A tyrosine on one helix of a bacterial SCP2 domain-containing protein is the landmark of this binding site, offering both an aromatic ring and a hydrogen-bonding partner among methionines and phenylalanines. That protein is our target, and the binder is a nanobody. All structures and binding effects described here are computed predictions, and none is an experimental finding.

The target sequence is: MAVDIQKLFNEEVPSKIAKNPDGAKAIGGKYQFDITGEGGGQWFLDLNAASAQAGNPGGADVTITISSTDFQKLYENPQANGMQLYFAGKLKFVGNQMLAMKLNKLFEL

The starting nanobody is: EVQLVESGGGLVQTGDSLRLSCAASGSSVSGALLAWFRQAPGKQRELVARVDSRGTTDYADFAKVRFTISRDTAKQTVYLQMSSLRPEDTAVYYCAVEVVFGTYWGQGTQVTVSS

Predicted structure:
């Protein structure tokens, strides 16, 4: 696997937010990540508050659902794999899809 | 494989209206933004409008008054109603499916507005 999903969401994402809280707030929104299968989990990001946590407290503006295996493909090459995963029904966005368009900025903090 | 097919373009006169249609086939687009972009000769492709699956819209400034985007989720179709057309609206109009990682484009339909 090319990325440690637990480390990414538990350590790297919170660290990026902590180092640039104004950047996180400029992105804004409440995001629920539901990563299914082995090595996955649930994470909630409140970018309005520049915070991240494990679990699903509710109240997300958009929910992103993908398996851990497909997340590896997406992470390796979002430009090559993202549209294919989306059209195959393997990457799902429910809720505020205009807010979801800002997710690339989150991983570029 | 998804296909986006635009229709409804053509030659019209200043002040006319046109309705563009774009049908998606091959895959569901219910979880994506559907959009119209346009490209005039020698210019960069620019957003006209987008709509999400909830019906929430976003318009470029030039389009806010004269153009209306809508979608029919059951038919997997997005529409652009254009009113009070002007020569500067002359362009190829492209349907698009937008997700955070990329944009999938249709082939485009020509709209030409004569004086």
């Amino acid at each position: 696997m090319a990325v440690d999903i637990q480390k990414l969401f538990n350590e790297e994402v919170p660290s990026k937010i902590a180092k640039n809280p104004d950047g996180a707030k400029a992105i804004g929104g409440k995001y629920q990540f539901d990563i299914t299968g082995e090595g996955g989990g649930q994470w909630f990001l409140d970018l309005n508050a520049a915070s991240a946590q494990a679990g699903n407290p509710g109240g997300a503006d958009v929910t992103i659902t993908i398996s851990s295996t497909d997340f590896q493909k997406l992470y390796e090459n979002p430009q090559a794999n993202g549209m294919q995963l989306y059209f195959a029904g393997k990457l799902k966005f429910v809720g505020n899809q205009m807010l979801a368009m800002k997710l690339n900025k989150l991983f570029e903090l | 494989e998804v296909q986006l097919v635009e229709s409804g373009g053509g030659l019209v006169q200043t002040g006319d209206s046109l309705r563009l249609s774009c049908a998606a086939s091959g895959s569901s687009v219910s979880g994506a933004l559907l959009a119209w972009f346009r490209q005039a000769p020698g210019k960069q492709r620019e957003l006209v409008a987008r709509v999400d699956s909830r019906g929430t819209t976003d318009y470029a400034d030039f389009a806010k008054v004269r153009f209306t985007i809508s979608r029919d989720t059951a038919k997997q179709t997005v529409y652009l109603q254009m009113s009070s057309l002007r020569p500067e609206d002359t362009a190829v109009y492209y349907c698009a499916v937008e997700v955070v990682f990329g944009t999938y484009w249709g082939q485009g339909t020509q709209v030409t507005v004569s004086s």

Residues are numbered sequentially along each chain, with no antibody numbering scheme, which makes the target's tyrosine Y86. Every substitution is in the nanobody, whose binding loops are CDR1, CDR2 and CDR3. Each mutant is built on the best design so far and compared with it.

What does A32I do in CDR1, where the alanine rests against the target's Y86 and hydrogen-bonds to it through the backbone? The mutant is predicted to bind far worse than the start, and no reliable bound arrangement emerges. A branched isoleucine may be too bulky for a spot where the backbone comes so close to the tyrosine.

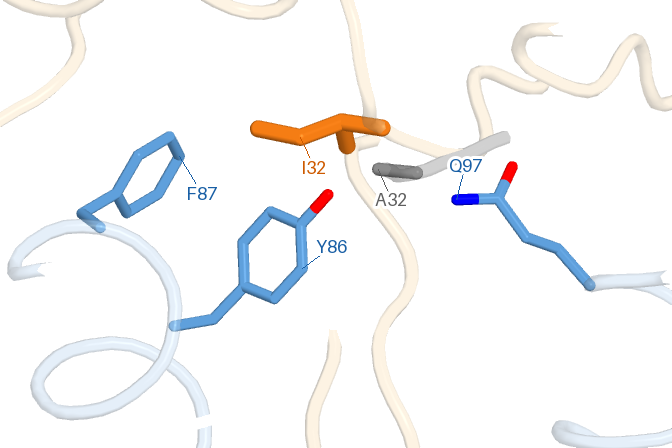
A32I beside target residues Y86, F87 and Q97, with the old side chain in gray, the new one in orange and the target's residues in blue. Throughout, dashed lines are the polar contacts of just the one model drawn; the description keeps to bonds found in a majority of the models.

How about R54Y, which replaces a CDR2 arginine lying against the target's G95 and N96? It scores far below the start. The nanobody can no longer be placed with confidence, so there are no new contacts to explain the drop.

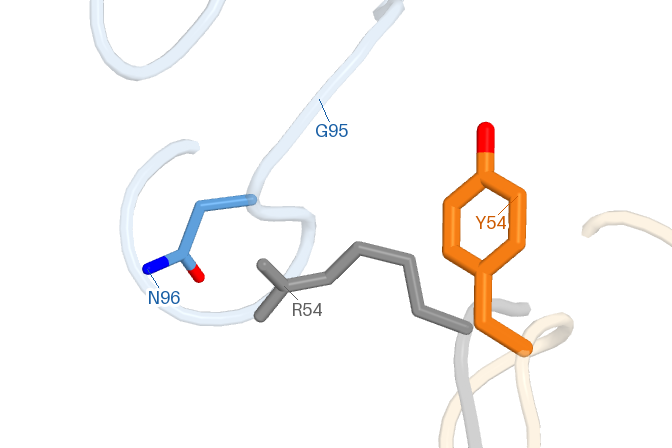
R54Y with target residues G95 and N96.

And R54L, which offers those same two target residues a leucine? This too is predicted to weaken binding greatly, leaving no dependable complex. The starting interface may rely on the arginine's reach or polarity, though that need not hold in another sequence context.

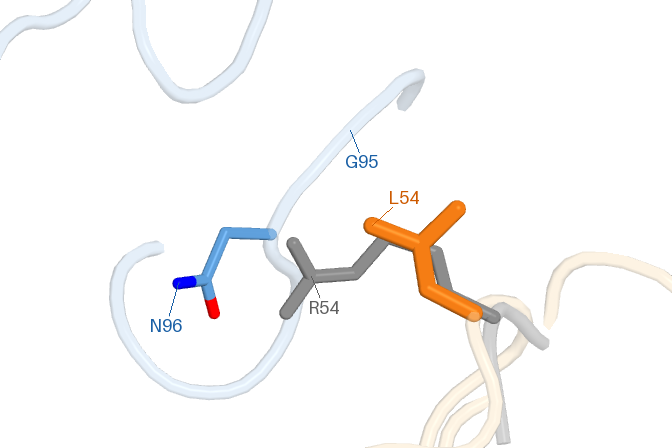
R54L with target residues G95 and N96.

What comes of S27R+S30T+R54K? In CDR1, S27 only grazes the target's F87, and S30 its Y86 and Q97, while the lysine keeps a positive charge where R54 meets the target's G95 and N96. The mutant scores far below the start and has no convincing placement. With three substitutions at once, the lysine cannot be singled out.

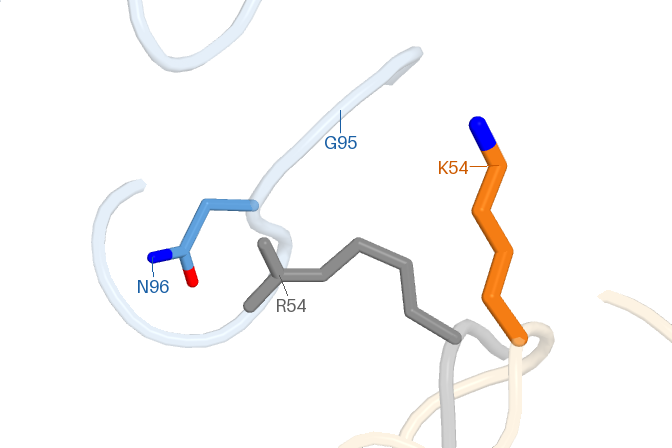
R54K with target residues G95 and N96.

How does L33Y fare, given that this CDR1 leucine nestles among the target's Q97, M98 and M101? Predicted binding is much worse, and the bound geometry becomes uncertain. Leucine probably suits the two greasy methionines better than a longer, rigid ring with a polar tip.

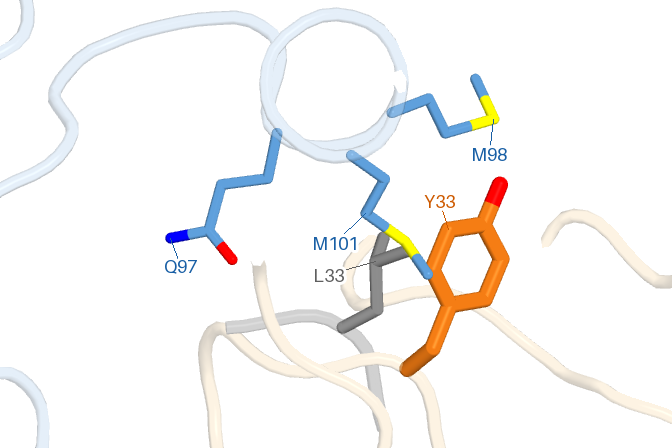
L33Y among target residues Q97, M98 and M101.

Does T57S matter, at a CDR2 threonine that just brushes the target's M98? The mutant scores about level with the start and is not kept. Serine brushes the same methionine, suggesting that the missing methyl group contributes little.

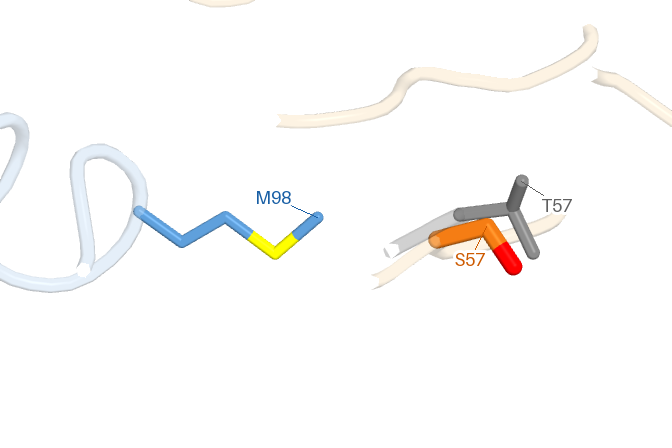
T57S near target residue M98.

What happens when V97N+V99N+F101Y makes CDR3 more polar? The nanobody's V97 touches the target's F87, V99 touches its M83 and Y86, and F101 sits in a pocket formed by its L74, P78, G82 and L91. The combination is predicted to bind worse than the start.

The new N97 still touches the target's F87 and gains a hydrogen bond to Y86, while Y101 stays in the pocket and adds the target's M83. However, N99 loses that methionine. CDR1 changes too: S28 now leans on the target's Y86, but G31 and A32 lose their backbone hydrogen bonds to it, and A32 its packing. Those losses plausibly outweigh the gains, though no single substitution can be blamed.

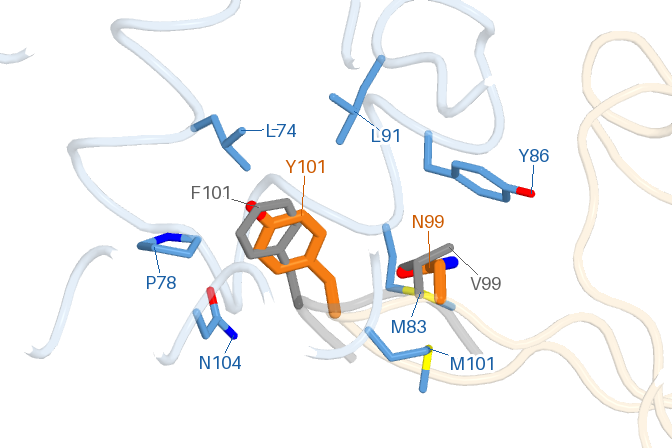
F101Y and V99N with target residues including L74, P78, M83, Y86 and L91.

What about D52I, a hydrophobic replacement for the CDR2 aspartate that lies against the target's Q97? It scores far below the start, without a trustworthy complex. The neighboring nanobody residue S53 hydrogen-bonds to that glutamine, so isoleucine may disturb a polar corner of the interface.

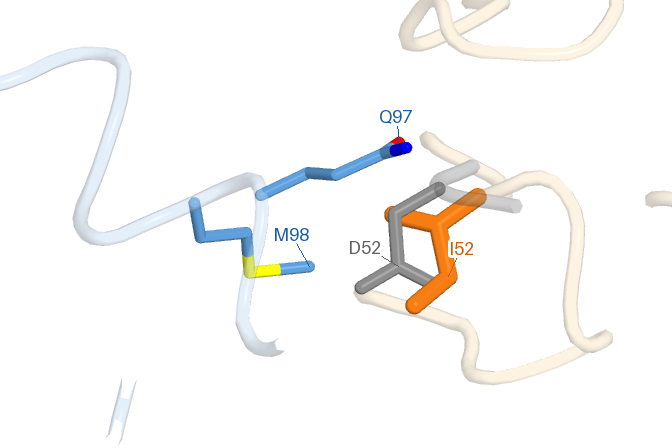
D52I with target residues Q97 and M98.

How does CDR1 respond to V29P, at a valine whose backbone hydrogen-bonds to the target's Y86? Binding is predicted to weaken sharply, and no clear docking remains. Proline restricts the backbone and has no amide hydrogen, either of which could upset the loop's fit around the tyrosine.

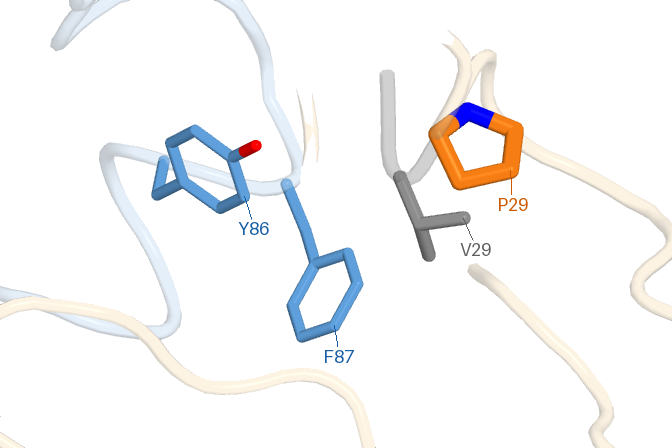
V29P with target residues Y86 and F87.

What does proline do in CDR3, where V99P replaces the valine touching the target's M83 and Y86? This mutant also scores far below the start, with its position on the target unresolved. The loop may need a backbone shape that proline cannot adopt.

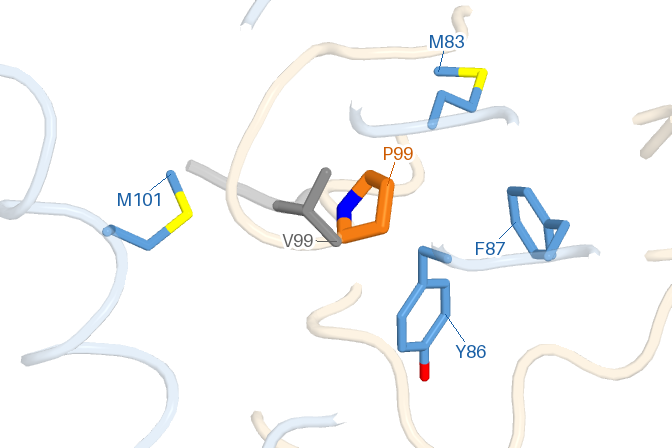
V99P with target residues M83, Y86, F87 and M101.

What if that same valine, against the target's M83 and Y86, grows by one carbon through V99L? The mutant is predicted to bind better and becomes the best design so far. Leucine keeps both contacts and also reaches F93, on a target strand. Elsewhere, the nanobody's S27 gains a hydrogen bond to the backbone of the target's F87, while its T56 and F101 pick up the target's M98 and F93, respectively. The longer side chain probably fills hydrophobic space that valine leaves empty.

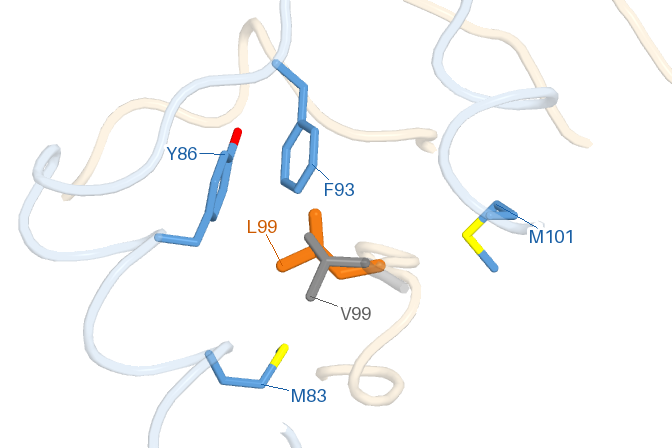
V99L with target residues M83, Y86, F93 and M101.

With V99L in place, what does V100Y do next door, where the valine touches the target's M101 and N104? It scores above V99L alone, so both substitutions are carried forward. Tyrosine retains those partners and adds the target's F93 and L103, suggesting that its broad ring spans a patch too wide for valine.

The surroundings adjust as well. The nanobody's G31 gains a backbone hydrogen bond to the target's Q97, and its E98 and Y104 meet the target's M101 and M83, respectively. The contacts that its T56 and F101 have just acquired are lost.

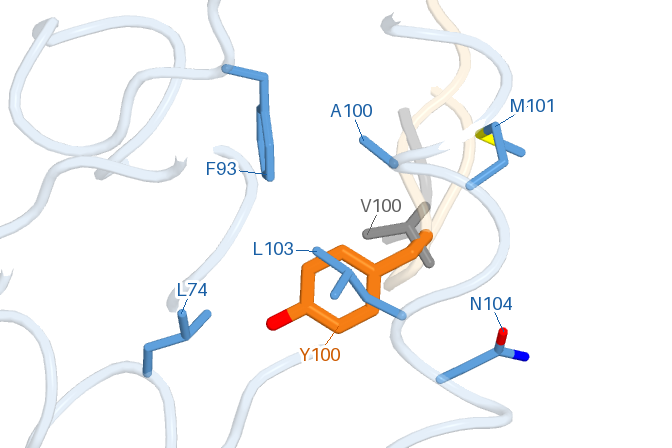
V100Y with target residues including F93, M101, L103 and N104.

What follows from Y100G, which removes the ring lying across the target's F93, M101, L103 and N104? Predicted binding is far worse than for V99L+V100Y. Glycine only skims the target's A100, M101 and N104, and the nanobody's F101 loses touch with the target's M83. Glycine, valine and tyrosine together suggest that this position rewards filling space, although glycine may also loosen the loop.

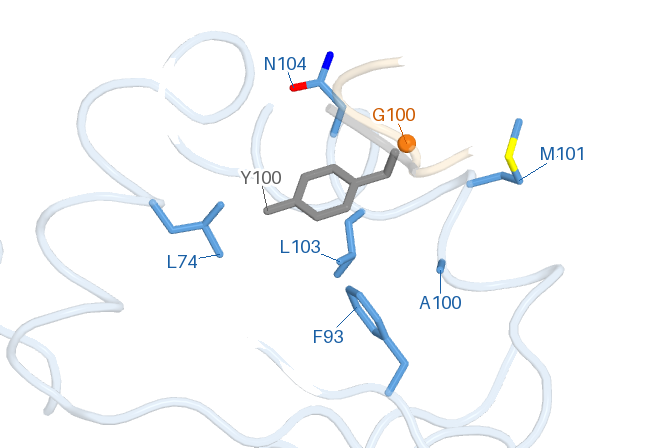
Y100G with target residues including F93, A100, M101 and N104.

How does F101Y behave as a single substitution? In the best design so far, this phenylalanine contacts the target's L74, P78, G82, M83 and L91, and its backbone hydrogen-bonds to the target's Q79. The mutant scores far below that design and cannot be docked reliably. A hydroxyl is probably costly in so nonpolar a pocket. Tyrosine does fit there in V97N+V99N+F101Y, which also scores below its parent, so simple lack of room is unlikely to be the whole explanation.

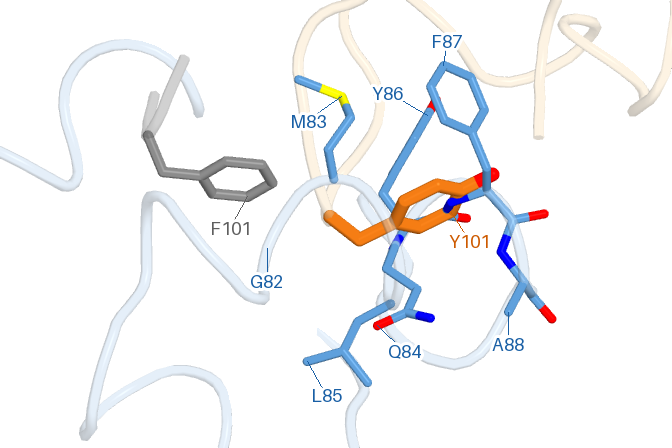
F101Y laid onto the earlier design's pose, with target residues G82 through A88.

What is the effect of S53A+T57I+L99Y? The nanobody's S53 hydrogen-bonds to the target's Q97 through both backbone and side chain, T57 grazes its M98, and L99 sits against its M83, Y86 and F93. Together the substitutions are predicted to weaken binding greatly, and no credible complex results. Losing the serine hydroxyl or crowding the leucine's niche could each be responsible, but this mutant cannot separate them.

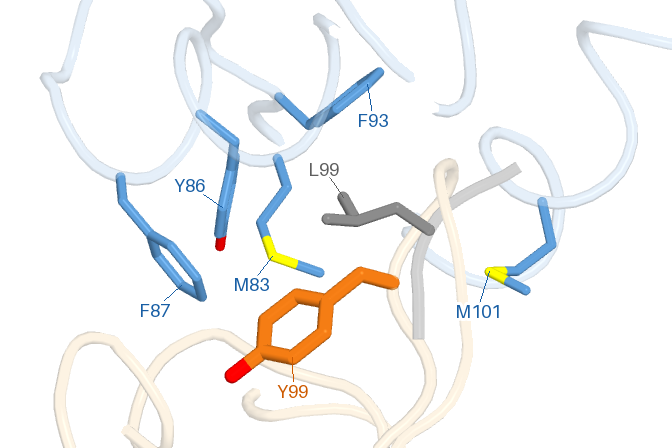
L99Y with target residues M83, Y86, F87, F93 and M101.

Does S27V change anything, given that this CDR1 serine hydrogen-bonds to the backbone of the target's F87? Predicted binding is essentially unchanged, and V99L+V100Y remains the best design so far. Valine trades the hydrogen bond for packing against the same residue, while the nanobody's G31 loses its bond to the target's Q97 and its V97 loses contact with F87. The gains and losses appear to cancel.

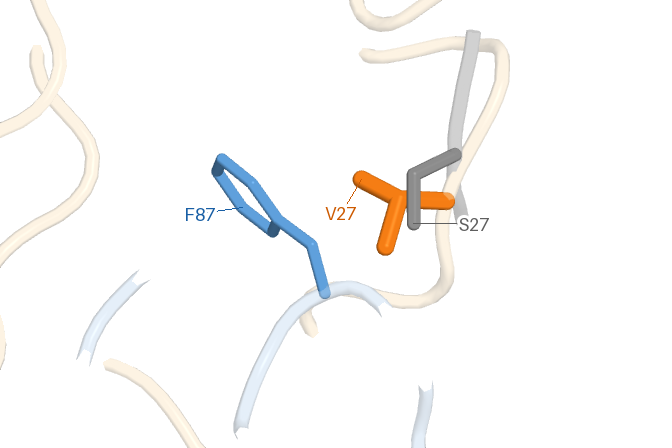
S27V beside target residue F87.

What about S28D+R54Y+T103R, with a substitution in each loop? The nanobody's S28 has no consistent target contact, R54 lies against the target's G95 and N96, and T103 is only at the fringe of its M83. The mutant is predicted to bind better than V99L+V100Y, and all three substitutions are kept.

The new side chains make only glancing contact with the target: D28 with Y86, Y54 with G95 and Q97, and R103 with M83. A backbone hydrogen bond to the target's Q97 passes from the nanobody's G31 to S30, and its D58 loses the target's M98. These contacts do not explain the gain, and no one substitution earns the credit. Since R54Y alone scores far below the start, its effect seems to depend on the remodeled CDR3, its two companions, or both.

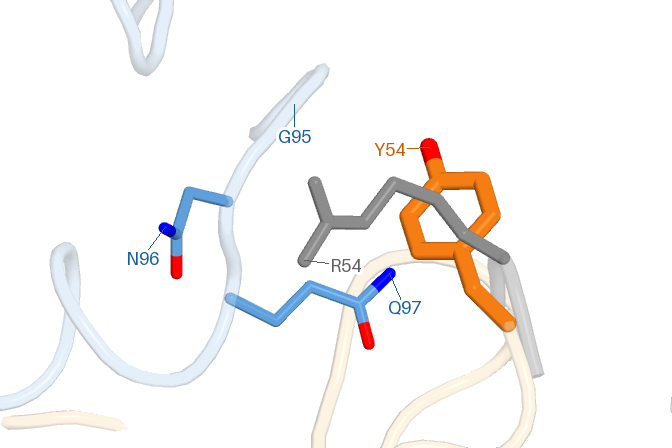
R54Y with target residues G95, N96 and Q97.

The best design overall is therefore S28D+R54Y+V99L+V100Y+T103R. It is predicted to bind far better than the start, with a confidently modeled interface.

Its sequence is: EVQLVESGGGLVQTGDSLRLSCAASGSDVSGALLAWFRQAPGKQRELVARVDSYGTTDYADFAKVRFTISRDTAKQTVYLQMSSLRPEDTAVYYCAVELYFGRYWGQGTQVTVSS

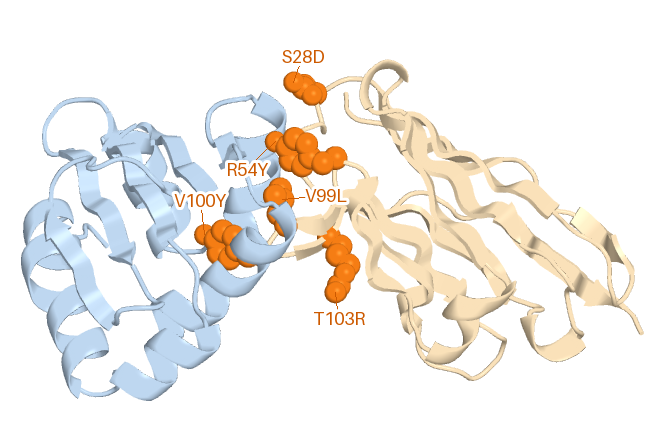
The whole final complex, with the target in pale blue, the nanobody in pale orange and the side chains that differ from the start as orange spheres.

For this target, the predictions favor a CDR3 that fills the hydrophobic surface with well-matched side chains. That means leucine at nanobody position 99 against the target's M83, Y86 and F93, a large ring such as tyrosine at 100 across its F93, M101, L103 and N104, and phenylalanine at 101 in the pocket around its L74, P78 and L91. In the other loops, they favor keeping the small G31 and A32 with their backbones bonded to the target's Y86, L33 against its M98 and M101, and the polar D52 and S53 beside its Q97.

Nanobody positions 27 and 57 tolerate the modest single substitutions tried, while position 54 has to be judged in context. The predictions argue against proline at 29 or 99, extra bulk at 32 or 33, isoleucine at 52, glycine at 100 and a hydroxyl on the ring at 101.